Reading side-chain changes in a minibinder against a YcgL domain protein

The surface this binder covers is a stretch of beta strands and neighbouring loops on a YcgL domain-containing protein from Cellvibrionaceae. The strands carry many nonpolar side chains, while the loops hold several basic ones. All structures and effects on binding described here come from a prediction model, not from laboratory measurement.

Target sequence: MSNTEKRLVDIYRCKKKEGMYLYINHGEAIEQLPQALQKVFVKAEKAMSLLLHPQRKLANADVHKVMQDLNDVGYYLQLPPKAEVNQQIENAKMPLSNP

Starting minibinder, 74 residues: SYSRREIFNILVKYYIKNPGMVQLIIQAAEGEDGPITVEVDGVEHTFGPKDFPKLKELAKIVMKIMKKLKKLNQ

Folding the sequences together gives this model.
């Protein structure tokens, strides 16, 4: 019904930061994005491609936000879960009490 | 279409590089609207509607197994 726009997107995995992904419209290139993003996603591997539309459910993302960003700026940046980052920091602080 | 064994092997390799995206594969397969393409070791694998029941089932299994293996390695 409100299925007015279907778009194929490519999702790239960031090699530098685990859990960070970049969504772009299929057929567009990372080289068309701001240079700061290009440096973060240097030599990124494509993780998947899928068809998006407003009724599709996405894990860890709001499809409406994703499609709005793709329309507005040409990409959507998915950040890593904050809890995993905190756990890595906590593990690094414990070595003195447990050799 | 892909066999169950092929999907399992693809998903295990995929999970290693992209653990956060396997849940998205499950959600996308539940949507049933279009092909899902994943890339493993530089090879693209495209799943269509005939694969979606197997893909959903096996992705859940792979997540369960790989989470347990990750704990054993810690």
């Amino acid at each position: 019904m409100s299925n007015t726009e279907k778009r194929l997107v490519d999702i790239y995995r960031c090699k530098k930061k685990e859990g960070m992904y970049l969504y772009i419209n299929h057929g567009e290139a990372i080289e068309q994005l701001p240079q700061a993003l290009q440096k973060v996603f240097v030599k990124a591997e494509k993780a998947m491609s899928l068809l998006l539309h407003p009724q599709r459910k996405l894990a860890n993302a709001d499809v409406h936000k994703v499609m709005q960003d793709l329309n507005d700026v040409g990409y959507y940046l998915q950040l890593p879960p904050k809890a995993e980052v905190n756990q890595q920091i906590e593990n690094a602080k414990m070595p003195l009490s447990n050799p | 279409s892909y066999s169950r064994r092929e999907i399992f092997n693809i998903l295990v390799k995929y999970y290693i590089k992209n653990p956060g995206m396997v849940q998205l594969i499950i959600q996308a397969a539940e949507g049933e609207d279009g092909p899902i393409t994943v890339e493993v070791d530089g090879v693209e694998h495209t799943f269509g509607p005939k694969d979606f029941p197997k893909l959903k089932e096996l992705a859940k299994i792979v997540m369960k197994i790989m989470k347990k293996l990750k704990k054993l390695n810690q």

Each variant makes one change to the binder and is compared with the reference, the best design so far. The first reference is the starting design, which the model cannot place reliably on the target.

1. Problem: What follows from changing glutamate 39 to aspartate in the binder's first strand? Solution: Predicted binding is about the same, and the reference stays. The side chain shortens but keeps its charge. Neither design has a dependable position on the target, so contacts cannot be compared.

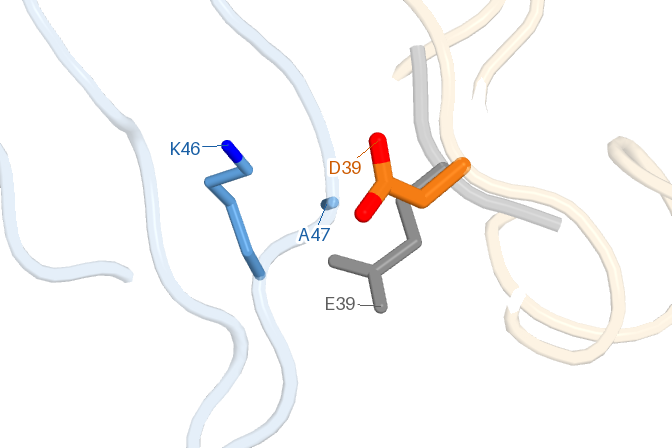
Glutamate 39 to aspartate, with the old side chain in gray, the new one in orange, and target Lys46 and Ala47 in blue. Each close-up shows one of several predicted models, with close polar atoms joined by dashes; a bond that most other predictions lack is treated as absent in the text.

2. Problem: How does a charge reversal in a binder loop, aspartate 33 to arginine, fare? Solution: It is predicted to weaken binding and is dropped. A positive charge may suit the target's basic loops poorly, but the placement is too uncertain to confirm this.

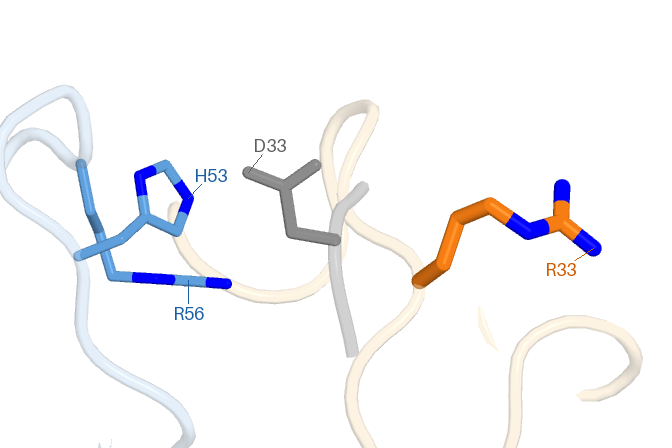
Aspartate 33 to arginine, with target His53 and Arg56.

3. Problem: What does isoleucine 36 to glutamine do in the first strand? Solution: Predicted binding hardly moves, so Ile36 stays. With neither design docked convincingly, this swap of a nonpolar side chain for a polar one says little about the position.

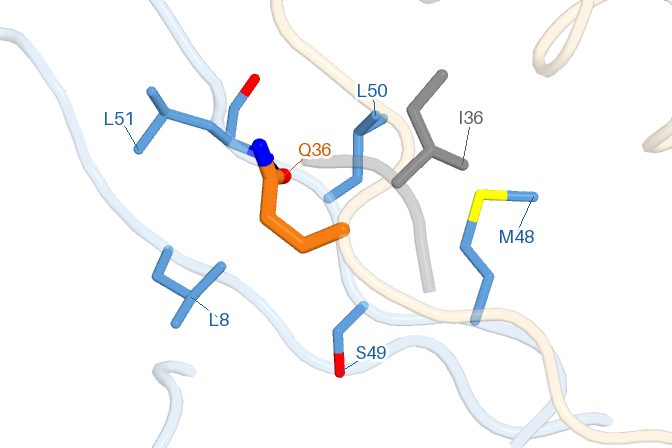
Isoleucine 36 to glutamine, with target Leu8 and Met48 through Leu51.

4. Problem: In the second helix, what is the effect of methionine 21 to lysine? Solution: The change is expected to hurt and is not kept. Putting a charge on a flexible, oily side chain could make it harder to bury, though there are no trustworthy contacts to check.

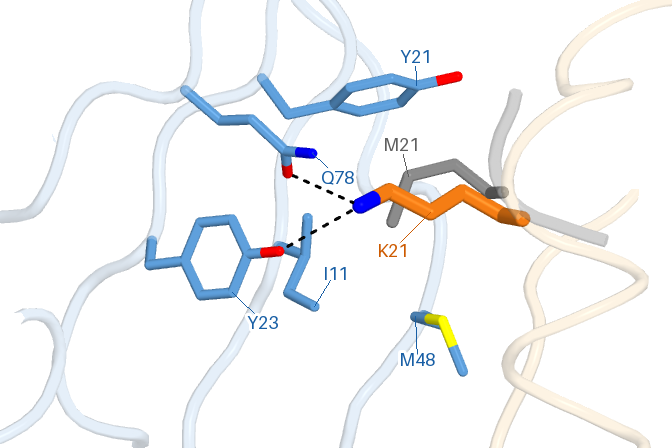
Methionine 21 to lysine, with target Ile11, Tyr21, Tyr23, Met48 and Gln78.

5. Problem: Does lysine 17 to arginine, in the first helix, make a difference? Solution: Predicted binding is essentially unchanged, and Lys17 remains. Both side chains are long and positive, and the binder's placement is unresolved with either.

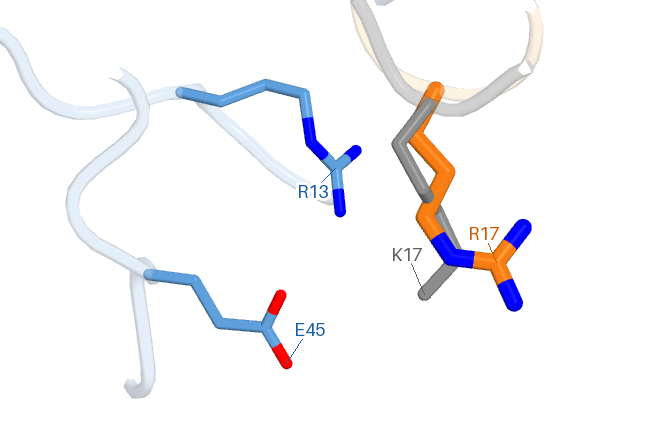
Lysine 17 to arginine, with target Arg13 and Glu45.

6. Problem: What comes of tyrosine 14 to leucine in the same helix? Solution: Predicted binding is weaker, so the reference stands. Losing the aromatic ring may remove useful packing surface, but neither design sits reliably enough to show it.

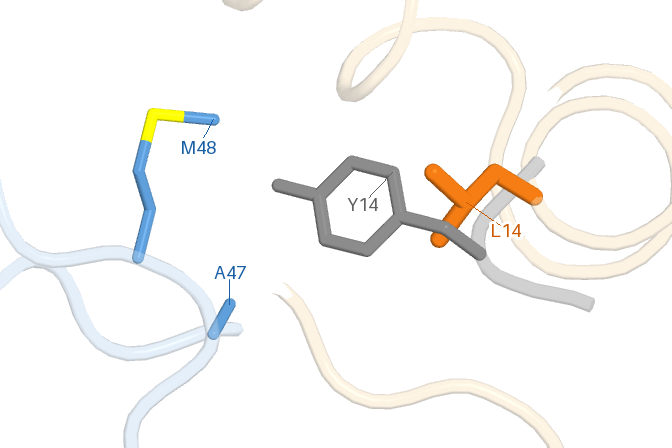
Tyrosine 14 to leucine, with target Ala47 and Met48.

7. Problem: How does the design respond to isoleucine 25 to arginine in the second helix? Solution: This is predicted to impair binding, and Ile25 is retained. A long, charged side chain replaces a compact nonpolar one. The docking remains doubtful and supplies no explanation.

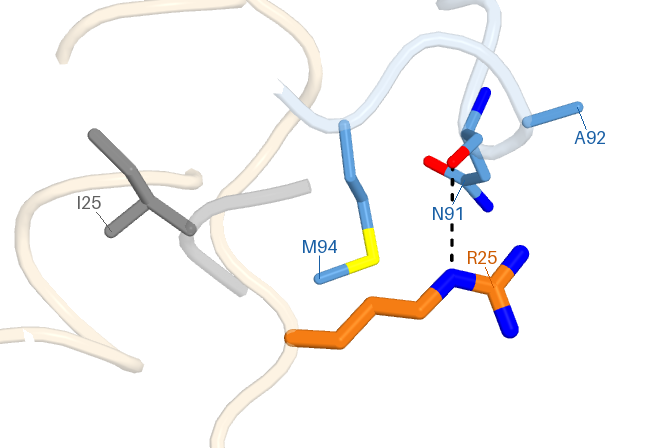
Isoleucine 25 to arginine, with the old binder laid onto the new pose and target Asn91, Ala92 and Met94 drawn.

8. Problem: What happens on changing tyrosine 14 to phenylalanine in the first helix? Solution: Predicted binding is stronger, and this variant becomes the reference. The binder now takes a well-defined position, with Phe14 resting against target Ala47 and Met48. Since only the hydroxyl is removed, and leucine fares worse than tyrosine, this nonpolar patch seems to prefer an aromatic ring without a polar tip.

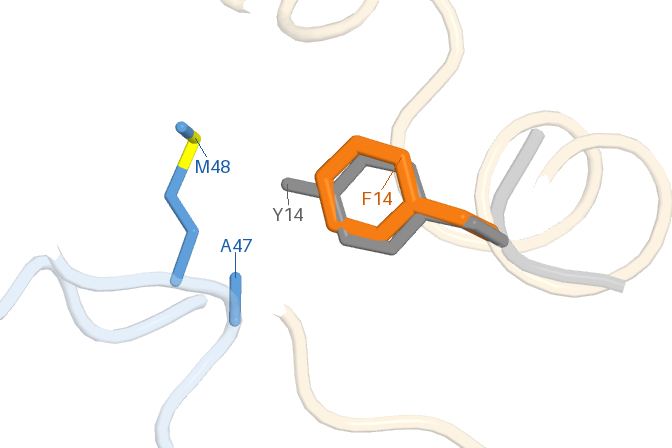
Tyrosine 14 to phenylalanine, with target Ala47 and Met48.

9. Problem: In the first strand, what does threonine 37 to isoleucine do? Solution: It is predicted to strengthen binding and is carried forward. Both residues form a backbone-to-backbone hydrogen bond with target Ser49, but isoleucine also packs against that serine. It probably adds nonpolar contact while keeping the branched shape that suits a strand. Elsewhere, binder Asp33 trades its salt bridge with target Arg56 for a backbone hydrogen bond.

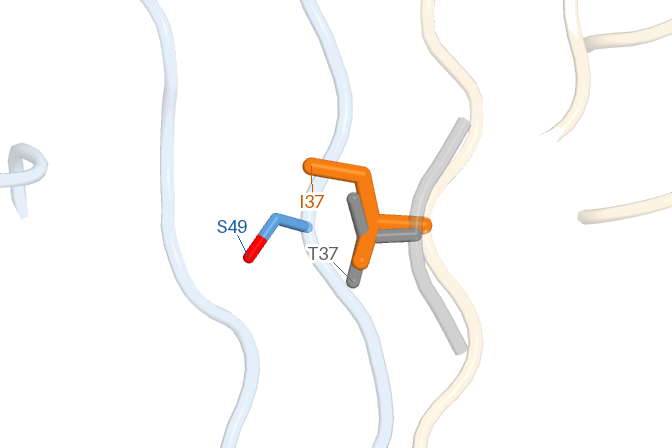
Threonine 37 to isoleucine, with target Ser49.

10. Problem: What is the result of glutamine 27 to isoleucine in the second helix? Solution: Predicted binding is far weaker, and the change is discarded. Gln27 lies against target Leu58 and Ala59, whereas the variant loses any reliable placement. Isoleucine branches close to the backbone and may fit this loop less readily than the longer, flexible, polar glutamine.

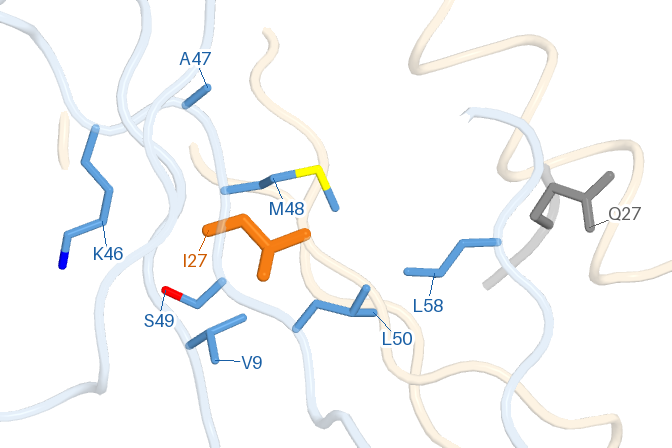
Glutamine 27 to isoleucine, with the variant laid onto the earlier design's pose and target residues including Met48, Leu50 and Leu58 drawn.

11. Problem: How does valine 38 to asparagine, in the first strand, compare? Solution: It is expected to hurt greatly, so Val38 stays. Valine only grazes target Ala47 and Met48, yet with asparagine the binder no longer docks convincingly. So light a contact hardly explains the loss; valine may instead stabilize the strand that pairs with the target.

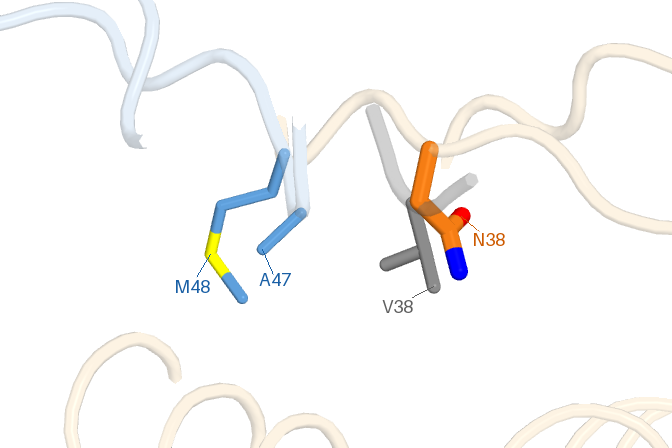
Valine 38 to asparagine, with target Ala47 and Met48.

12. Problem: What follows from leucine 24 to aspartate in the second helix? Solution: The change is predicted to improve binding and joins the reference. Leucine packs against target Met48, Leu50 and Leu58, while aspartate contacts target Ala59 and hydrogen-bonds to its backbone. Binder Met21 also gains contact with target Ile11, and binder Ile36 with target Leu50. A directional bond to the loop, together with this new packing, plausibly outweighs the lost nonpolar contacts.

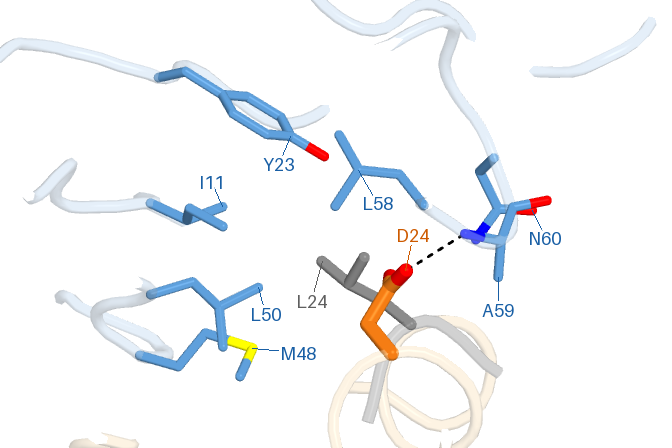
Leucine 24 to aspartate, with target residues including Met48, Leu50, Leu58 and Ala59.

13. Problem: One helical turn along, what does alanine 28 to leucine do? Solution: Predicted binding is weaker, and Ala28 is kept. Alanine just brushes target Leu50 and Arg56. Leucine presses against both and against target Leu58, and adds a backbone hydrogen bond to Arg56, while binder Asp24 gains hydrogen bonds to target Asn60. However, binder Ile25 and Ile36 lose contact with target Met48 and Leu50, respectively. The extra bulk may lever the binder away from the target's strand.

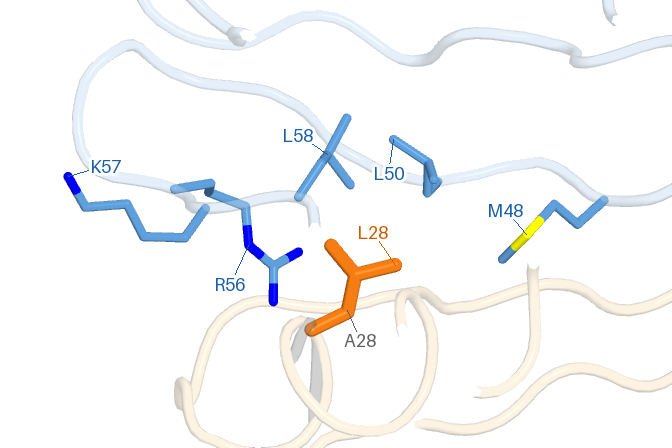
Alanine 28 to leucine, with the old binder laid onto the new pose and target Met48, Leu50 and Arg56 through Leu58 drawn.

14. Problem: What is the effect of isoleucine 37 to asparagine in the first strand? Solution: It is predicted to impair binding, leaving the reference as it is. Asparagine keeps the backbone bond and packing with target Ser49, but binder Asp33 loses its backbone hydrogen bond to target Arg56, and binder Ile36 leaves target Leu50. Asparagine favors strands less than isoleucine does and may loosen the neighbouring segment.

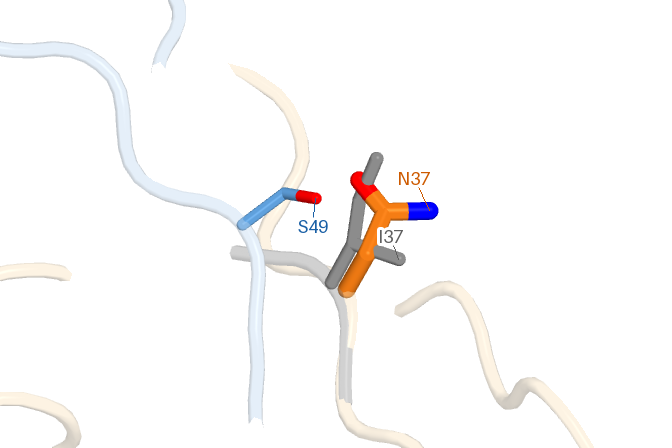
Isoleucine 37 to asparagine, with target Ser49.

15. Problem: How does glutamine 23 to tyrosine fare in the second helix? Solution: This change is expected to help and is adopted. Glutamine packs only against target Ala59, whereas tyrosine spans target Lys57, Leu58 and Ala59. Binder Asp24 shifts its packing from Ala59 to Leu58. The ring's broader coverage apparently offsets the loss of binder Gly20's backbone hydrogen bond to target Asn60 and of binder Asp33's packing with target His53.

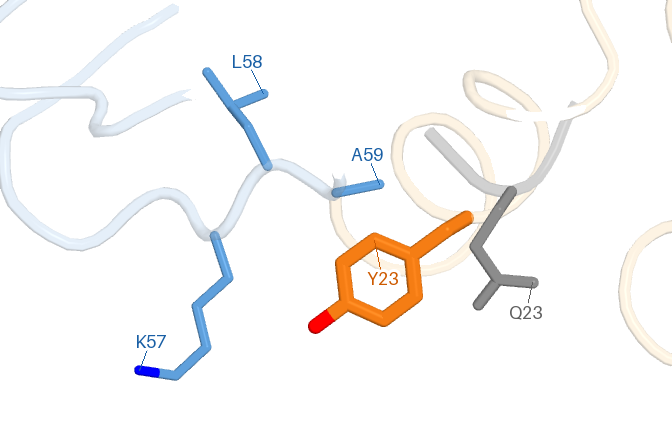
Glutamine 23 to tyrosine, with target Lys57, Leu58 and Ala59.

16. Problem: What happens with phenylalanine 14 to tyrosine in the first helix of this reference? Solution: Predicted binding is much weaker, so Phe14 remains. Tyrosine still lies against target Ala47 and Met48 and even hydrogen-bonds to the Ala47 backbone, so the contacts alone do not explain the drop. Stripping water from the hydroxyl may cost more than that bond returns, which would agree with variant 8.

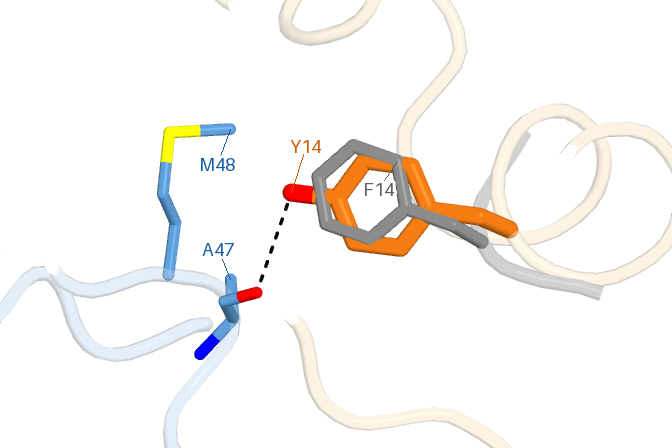
Phenylalanine 14 to tyrosine, with target Ala47 and Met48.

17. Problem: In the first strand, what comes of glutamate 39 to valine? Solution: Predicted binding is stronger, making this the new reference. Valine preserves glutamate's packing with target Lys46 and its backbone bond with target Ala47, and adds packing against Ala47. A nonpolar, strand-favoring side chain seems more useful here than a negative charge, even beside a lysine. Aspartate, in variant 1, offers neither property.

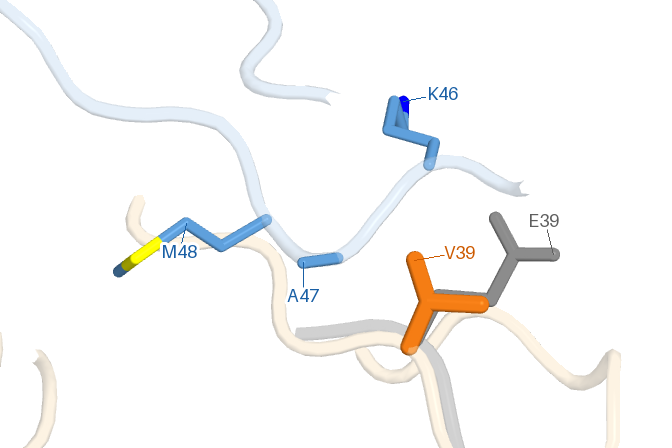
Glutamate 39 to valine, with target Lys46, Ala47 and Met48.

18. Problem: What does glycine 31 to aspartate do in the second helix? Solution: Predicted binding is about level, and Gly31 stays. Glycine makes no consistent target contact, and aspartate only skims target Arg56, while binder Asp33 loses a hydrogen bond to target His53. Merely bringing opposite charges near each other appears to add little.

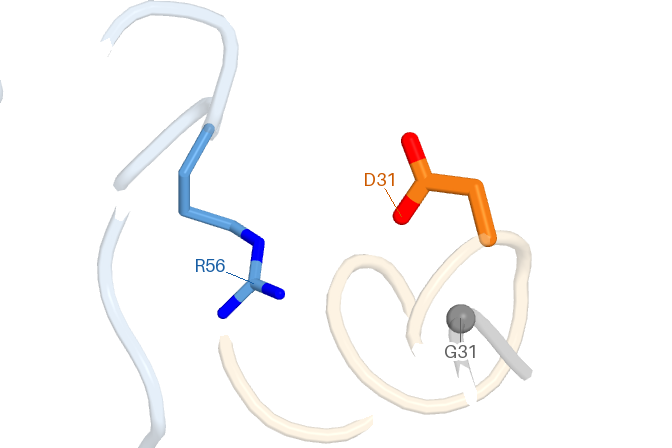
Glycine 31 to aspartate, with target Arg56.

The best design overall is variant 17. It combines tyrosine 14 to phenylalanine, glutamine 23 to tyrosine, leucine 24 to aspartate, threonine 37 to isoleucine and glutamate 39 to valine. Its predicted binding is far stronger than that of the starting design, and its interface is modelled with confidence.

Final sequence: SYSRREIFNILVKFYIKNPGMVYDIIQAAEGEDGPIIVVVDGVEHTFGPKDFPKLKELAKIVMKIMKKLKKLNQ

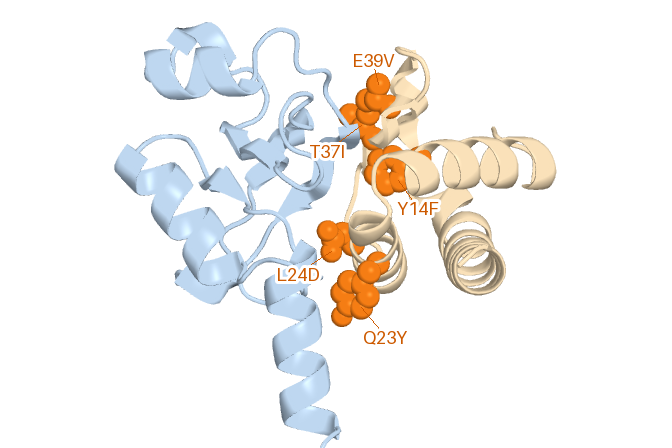
The whole final complex, with the target in pale blue, the binder in pale orange and the side chains that differ from the start as orange spheres.

Against this target, the predictions favor a binder strand that pairs its backbone with target Ala47 and Ser49 and carries branched nonpolar residues, here Ile37, Val38 and Val39. Beside it, they favor a plain aromatic ring at binder position 14, over target Ala47 and Met48. Binder Met21, Ile25 and Ile36 extend that nonpolar cover, together reaching target Ile11, Tyr21, Tyr23, Met48 and Leu50.

Along the target loop from Lys57 to Ala59, the predictions favor a broad ring at binder position 23, a short hydrogen-bond acceptor at 24 and a flexible glutamine at 27, with a small residue nearby at 28. In the final model, binder Asp33 and Glu44 also form salt bridges with target Arg56 and Lys46, respectively, although no variant tests Glu44.

The changes expected to hurt are a hydroxyl or loss of the ring at binder position 14, asparagine at 37 or 38, isoleucine at 27 and leucine's bulk at 28. Positive charges at 21, 25 and 33 are also disfavored, though that evidence comes from designs with uncertain placement. Added contacts alone do not ensure stronger predicted binding, particularly when they displace packing against the target's strand.